# Side-chain swaps in a minibinder against a VRR-NUC domain-containing protein

The target was a VRR-NUC domain-containing protein, possibly represented here by just one of its domains.

Target sequence: MAAREYKHQIAVMKWSRQPSIRGKWPELALLHHVKNETTEGEKQVAIDRAMGVKKGVPDLCLPVARGMYHGLYIELKSEKGRTSPEQDWWGERLIAQGFAWEVCHGWQSAVRTLEWYLNMSKPR

The starting design, a helical minibinder of 65 residues: MTEEDIKYYKEFAASFFQMMKMQGSKLSEEKTAKEFSYLLKNNGVSESVADLLKKFYREAVEENR

The predicted pose of the binder on its target:
Amino acid sequence: MAAREYKHQIAVMKWSRQPSIRGKWPELALLHHVKNETTEGEKQVAIDRAMGVKKGVPDLCLPVARGMYHGLYIELKSEKGRTSPEQDWWGERLIAQGFAWEVCHGWQSAVRTLEWYLNMSKPR
Amino acid sequence: MTEEDIKYYKEFAASFFQMMKMQGSKLSEEKTAKEFSYLLKNNGVSESVADLLKKFYREAVEENR
Repeated sequence: MAAREYKHQIAVMKWSRQPSIRGKWPELALLHHVKNETTEGEKQVAIDRAMGVKKGVPDLCLPVARGMYHGLYIELKSEKGRTSPEQDWWGERLIAQGFAWEVCHGWQSAVRTLEWYLNMSKPR
Repeated sequence: MTEEDIKYYKEFAASFFQMMKMQGSKLSEEKTAKEFSYLLKNNGVSESVADLLKKFYREAVEENR
């Protein structure tokens, strides 16, 4: 994750923990970060890879079904950030498996996306 | 199919349109059709439900031209 993008991820998680927000959508307790990169040396990269960390996995996962979707994955980007080939590969396959996959530029965009998702009806 | 089911599918089609709009995506027929196809497949919907969802999505697009 680019240096500025981690601040946006922190802001989304902070928003999700606000009592009024968590009260409105208790399901946000399930919003979590999926480790998708290692910022430390080569030894830690090898360990993470062996443990199943995968490049391109979206930053955030909400494993809550809404509408006709099985869950939501969010790729966080800075305002000018672009998805990588690995991220696009993951997005395409997640969509094929019935998940929503959304690229969000900035934490406010991610919050709007989460609100959009959680405002859909529960599955029938 | 109940009136409640019809409302559910209409609301979902509208939500799907809103997300396409929020992303600034062109309403590409090819990409939209592909995503709808996956949603239909993963939910095991009947052909009549599939037709209804496509109809509702088209209506949402036309109302916002």

The site on the target included two loops, Gly67 to His70 and Met120 to Arg124. It also took in a helix end, Ile95 to Gln97, with the adjoining Gly98, a strand from Glu102 to Cys104, and a helical face bearing Arg112, Thr113 and Trp116. The binder's first helix ran from the target's Arg124 to its Trp116 and Glu102, the second lay against Ile95, Ala96 and the Met68 loop, and the third reached Met68.

Each candidate was made by a single swap in the running best, which at first was the starting design. All structures, and all judgments of whether a swap strengthened, weakened or preserved binding, came from computation rather than measurement.

Candidate 1. According to the prediction, the variant with leucine in place of Asn42 bound the target far worse than the starting design. Asn42, on the binder's second helix, had hydrogen-bonded to the backbone of target Ala96 and rested against Gly98. Leucine touched target Gln97 instead. Its hydrocarbon side chain cannot form a hydrogen bond, which probably accounted for the decline. New contacts from binder Glu35 to target Tyr69 and from binder Leu39 to target Gly98 did not compensate.

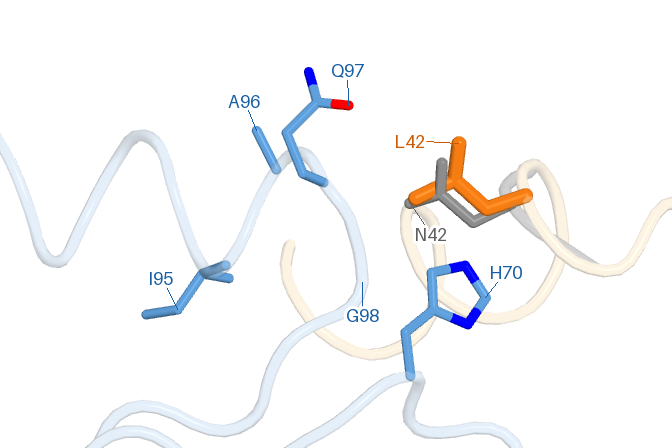
Leucine (orange) in place of binder Asn42 (gray), with target His70 and Ile95 to Gly98 in blue. The close-ups each come from a single predicted structure, whose polar contacts are dashed; the description keeps to bonds found in a majority of the models.

Candidate 2. Our calculations indicated that valine in place of Phe12 strongly disfavored complex formation. From the first helix, the phenylalanine ring had nestled among target Gly67, Met68, Tyr69 and Met120, spanning both loops. Valine reached only Met68, and binder Tyr8 also lost touch with target Gly67 and Ser121. The short, branched side chain apparently left this nonpolar space underfilled.

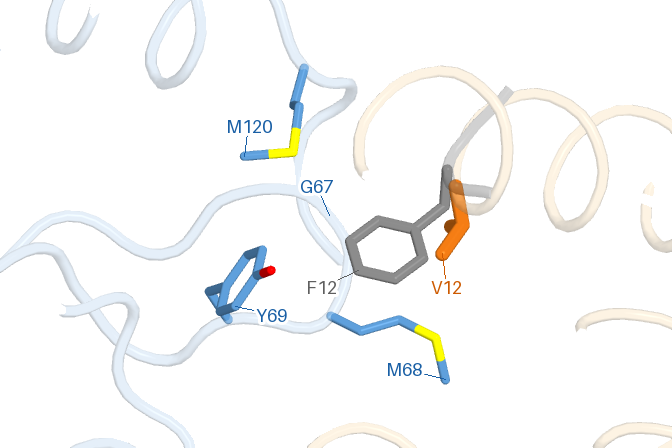
Valine in place of binder Phe12, with target Gly67, Met68, Tyr69 and Met120.

Candidate 3. When phenylalanine was introduced in place of Tyr38, predicted binding held steady. Either ring, projecting from the second helix, lay against target Ile95 and Ala96. The two residues differ only by a hydroxyl group, which seemed to add little to this nonpolar contact. The starting design remained the running best.

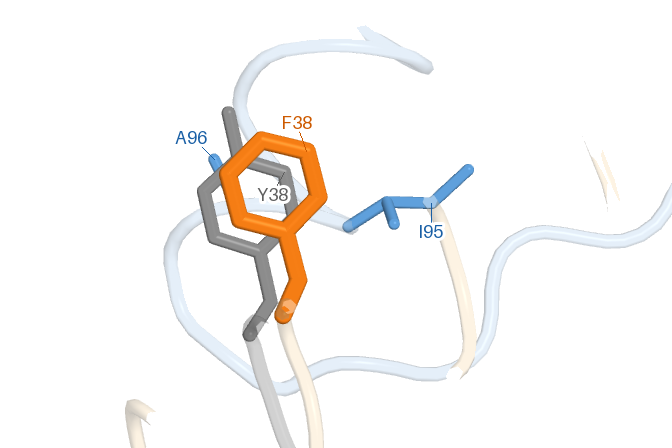
Phenylalanine in place of binder Tyr38, with target Ile95 and Ala96.

Candidate 4. The variant with asparagine in place of Gln23 was predicted to bind about as well as the running best. Although shorter by one methylene group, the new amide preserved the hydrogen bond from the binder's first helix to target Glu102. The position appeared to tolerate the shorter reach, but the swap was not carried forward.

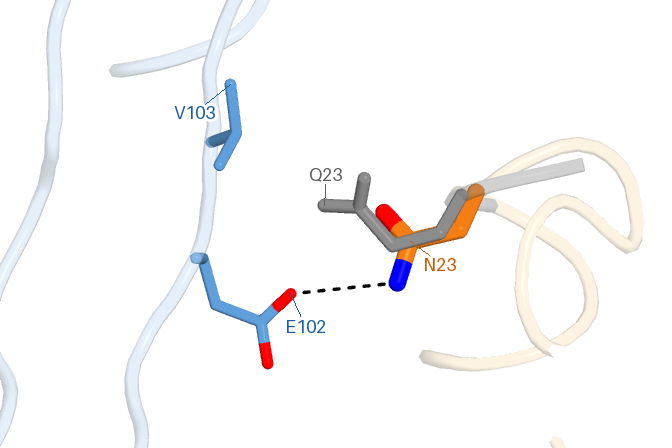
Asparagine in place of binder Gln23, with target Glu102 and Val103.

Candidate 5. Our calculations indicated that glutamine in place of Met20 favored complex formation. Neither residue at this first-helix position kept a consistent contact with the target, so the interface did not explain the gain. A polar side chain of similar size may have better suited the binder's own surface or fold. This candidate became the running best.

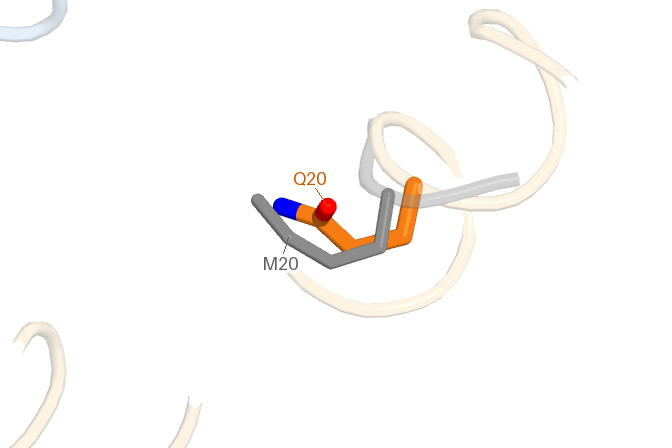
Glutamine in place of binder Met20, with no target residue near enough to be drawn.

Candidate 6. With alanine in place of Met19 in the new running best, modelled binding declined. The methionine had stretched from the first helix across target Glu102, Thr113 and Trp116, whereas alanine met only Trp116. Elsewhere, binder Tyr9 lost contact with target Met68, and binder Glu35 gained contact with target Ile95. A long, flexible side chain probably filled the space between the target's strand and helix as a methyl group could not. Met19 stayed.

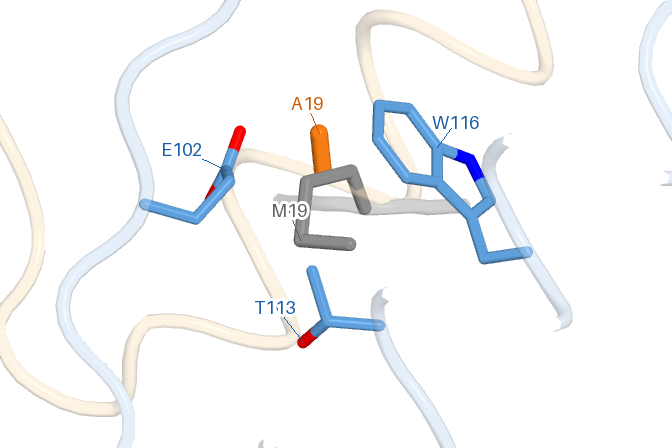
Alanine in place of binder Met19, with target Glu102, Thr113 and Trp116.

Candidate 7. According to the prediction, the variant with phenylalanine in place of Tyr8 bound better than the running best. The tyrosine, on the first helix, had hydrogen-bonded to the backbone of target Gly67 while lying against Gly67, Ser121, Pro123 and Arg124. Phenylalanine gave up the bond, kept those neighbors and added target Met68, and binder Glu35 gained contact with target Ile95. A hydroxyl must shed water to enter an interface, and this one may not have repaid that cost, or may have held the ring away from Met68. The swap was carried forward alongside Gln20.

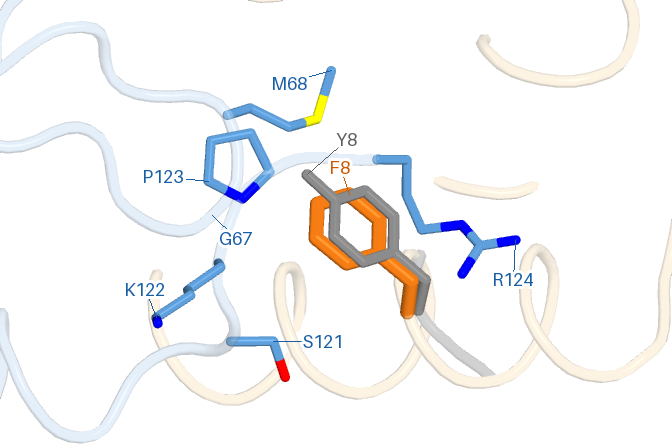
Phenylalanine in place of binder Tyr8, with target Gly67, Met68 and Ser121 to Arg124.

Candidate 8. Phenylalanine in place of Tyr38, now tested in the design carrying Phe8 and Gln20, was calculated to be neutral toward complex formation. The ring again covered target Ile95 and Ala96 with or without its hydroxyl. The same chemical change had opened a new contact at binder position 8 but opened none here, and Tyr38 was retained.

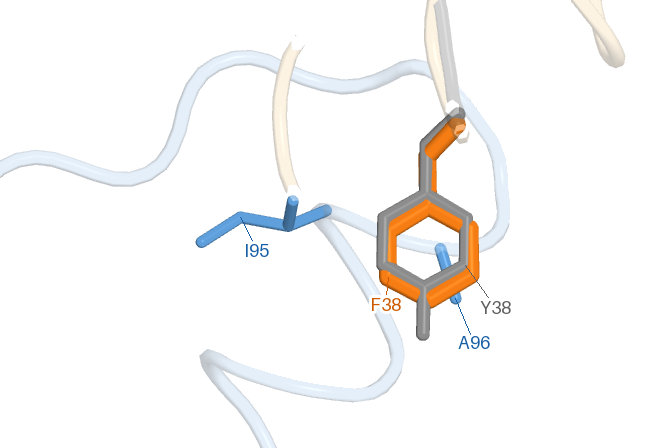
Phenylalanine in place of binder Tyr38, beside target Ile95 and Ala96.

Candidate 9. When glutamate was introduced in place of Asn42, predicted binding declined. Glutamate kept the asparagine's contacts with target Gln97 and Gly98 and added His70, while binder Leu39 gained contact with target Gly98, but the hydrogen bond to the target's Ala96 backbone disappeared. An amide can donate a hydrogen bond to a backbone carbonyl, and neither a carboxylate nor a leucine side chain can. Both swaps at this position therefore suggested that the donor mattered, and Asn42 stayed.

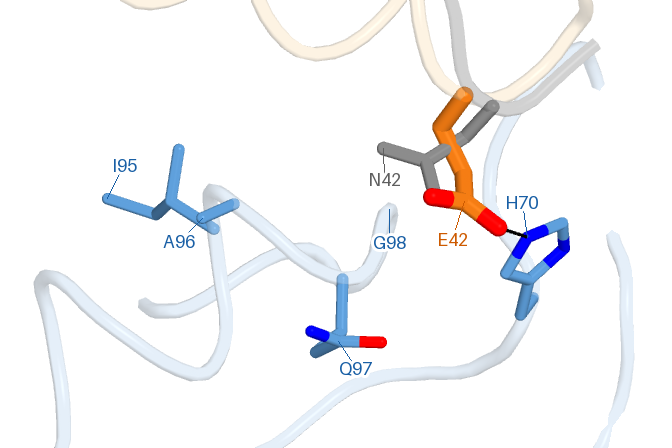
Glutamate in place of binder Asn42, with target His70 and Ile95 to Gly98.

Candidate 10. The variant with aspartate in place of Glu4 was predicted to bind much like the running best. Glu4, near the start of the first helix, had formed a salt bridge with target Arg124, which the shorter aspartate only grazed. The bridge seemed to be worth little, as is common where water competes for charged groups. The running best was unchanged.

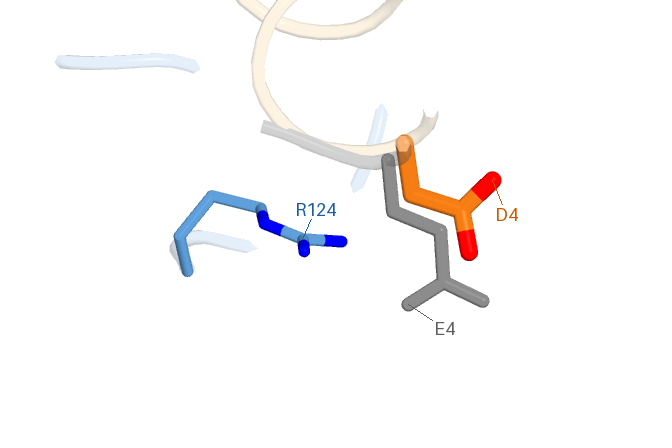
Aspartate in place of binder Glu4, with target Arg124.

Candidate 11. Our calculations indicated that tyrosine in place of Phe12 strongly disfavored complex formation. Phenylalanine had fitted among target Gly67, Met68, Tyr69 and Met120, but the tyrosine variant could not be placed reliably on the target, so its contacts could not be compared. The space may have offered the added hydroxyl neither room nor a partner. Together with the valine result, this suggested a close fit to phenylalanine, which was kept.

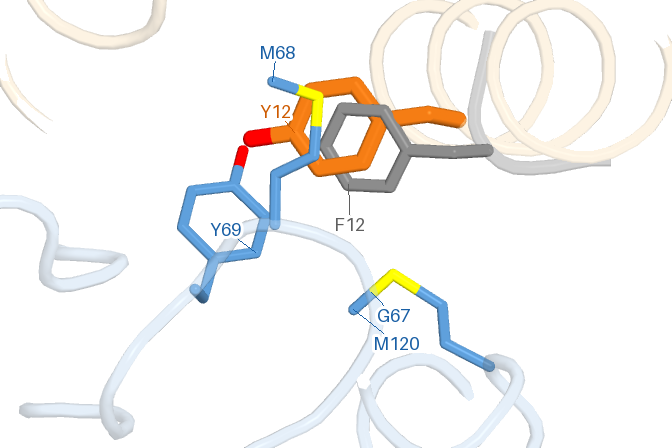
Tyrosine in place of binder Phe12, with target Gly67, Met68, Tyr69 and Met120.

Candidate 12. When lysine was put in place of Tyr38, computed binding weakened. The ring had lain over target Ile95 and Ala96, whereas lysine merely brushed Ile95. Other second-helix contacts went too: the salt bridge from binder Lys34 to target Glu92, and the contacts of binder Glu35 and Leu39 with target Ile95 and Met68, respectively. Since phenylalanine had been tolerated, the likely cause was the exchange of a broad ring for a flexible, charged chain on a nonpolar patch. The swap was discarded.

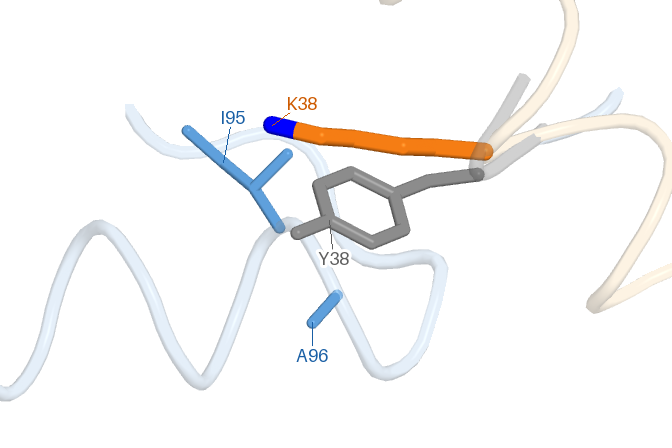
Lysine in place of binder Tyr38, with target Ile95 and Ala96.

Candidate 13. According to the prediction, the variant with alanine in place of Tyr9 bound far worse than the running best. This first-helix tyrosine had leaned only on target Met68, and alanine made no lasting contact. The losses spread, however, as binder Phe8 parted from target Ser121 and Pro123, and binder Asn42 from target Gln97. Tyr9, which was retained, may thus have braced other interface residues besides making its own contact.

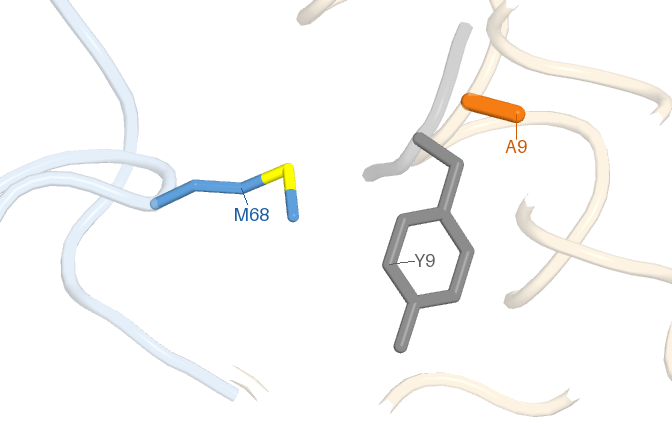
Alanine in place of binder Tyr9, with target Met68.

Candidate 14. Our calculations indicated that alanine in place of Leu40 favored complex formation. The leucine, on the second helix, had made no persistent contact with the target, and alanine only skimmed target Met68. The clearer change was at binder Asn42, which now rested against target His70 and formed a backbone hydrogen bond with it, although the salt bridge from binder Lys34 to target Glu92 was lost. Removing bulk may have let the helix settle closer to the His70 loop. Ala40 joined Phe8 and Gln20 in the running best.

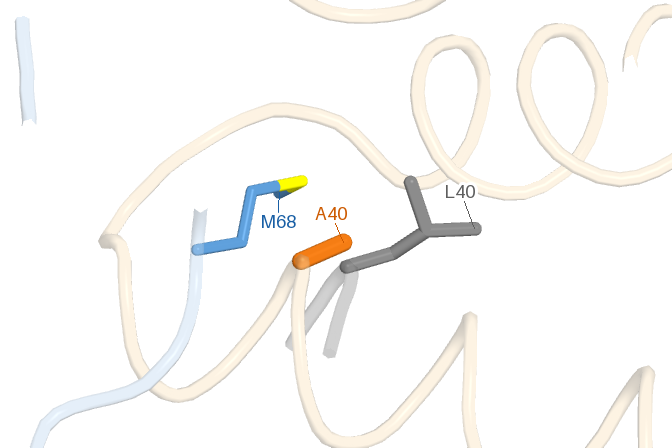
Alanine in place of binder Leu40, with target Met68.

Candidate 15. When valine was introduced in place of Gln23, predicted binding held steady. In this running best, glutamine had hydrogen-bonded to target Glu102 and to the backbone of Val103, while valine had no regular partner on the target. Those bonds perhaps only just repaid the cost of displacing water, so the earlier tolerance of asparagine need not have depended on its bond to Glu102. Gln23 remained.

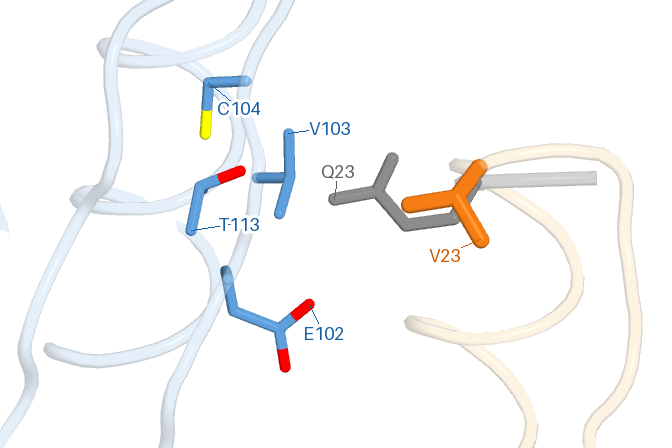
Valine in place of binder Gln23, with target Glu102, Val103, Cys104 and Thr113.

Candidate 16. The variant with tyrosine in place of Glu4 was predicted to bind about as well as the running best. By this stage the glutamate had only a glancing contact with target Arg124, and tyrosine found no stable contact. As with aspartate, the position appeared to lie too near the rim of the interface to matter much. The swap was not adopted.

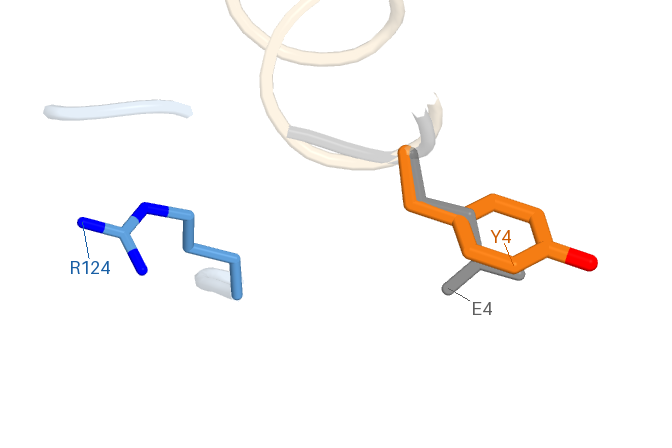
Tyrosine in place of binder Glu4, with target Arg124.

Candidate 17. Our calculations indicated that phenylalanine in place of Asp5 was neutral toward complex formation. The aspartate, on the first helix, had formed a salt bridge with target Arg124, and the ring lay against the same residue instead. Arginine can partner aromatic rings as well as carboxylates, so one modest interaction may have replaced another. The running best kept Asp5.

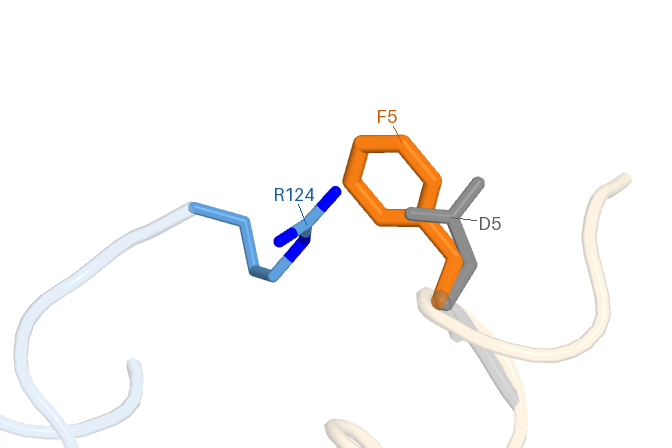
Phenylalanine in place of binder Asp5, with target Arg124.

Candidate 18. With tryptophan in place of Asp5, modelled binding again held steady. The indole likewise exchanged the salt bridge for contact with target Arg124, and despite its size it reached no other target residue. Extra aromatic surface seemed to offer no advantage here, and the swap was not carried forward.

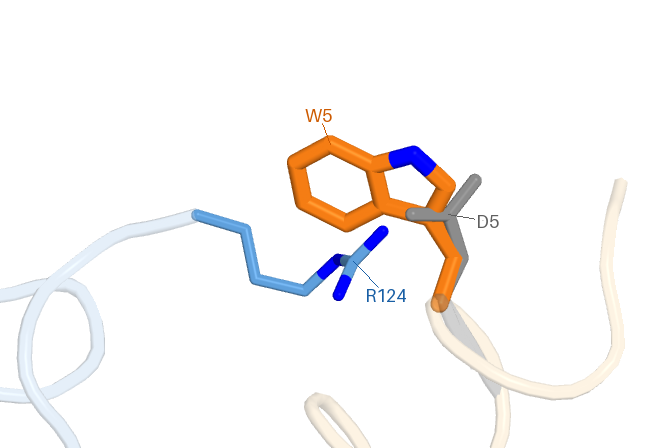
Tryptophan in place of binder Asp5, with target Arg124.

The best design overall was candidate 14, with phenylalanine in place of Tyr8, glutamine in place of Met20 and alanine in place of Leu40. It was predicted to bind far better than the starting design, and its interface was modelled with confidence.

Final sequence: MTEEDIKFYKEFAASFFQMQKMQGSKLSEEKTAKEFSYLAKNNGVSESVADLLKKFYREAVEENR

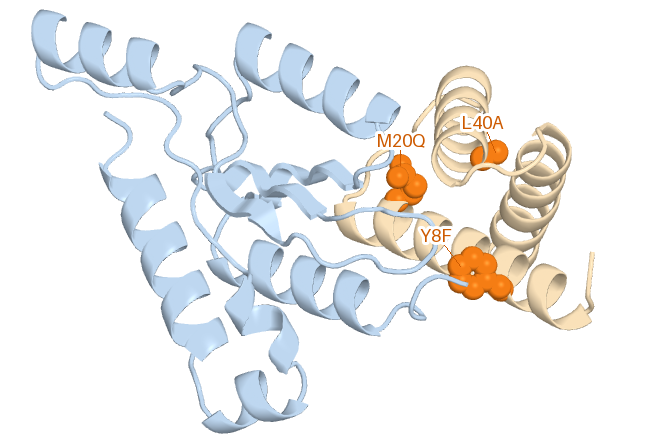
The whole final complex, with the target in pale blue, the binder in pale orange and the side chains that differ from the start as orange spheres.

Against this target, the predictions favored a group of aromatic binder residues around target Met68: phenylalanines at positions 8 and 12, spanning the two loops, and tyrosine at position 9. They also favored a long nonpolar side chain such as methionine at binder position 19, beside target Trp116, and either tyrosine or phenylalanine at position 38, over target Ile95 and Ala96. At binder position 42 they preferred asparagine, probably as a hydrogen-bond donor to the target's Ala96 backbone. Glutamine at position 20 and alanine at position 40 were favored despite little or no direct contact, while positions 4, 5 and 23 could give up their salt bridges or hydrogen bonds with little predicted effect. The changes the predictions advised against were shrinking binder residues 9, 12 or 19, a ring hydroxyl at 8 or especially 12, lysine at 38, and loss of the amide at 42.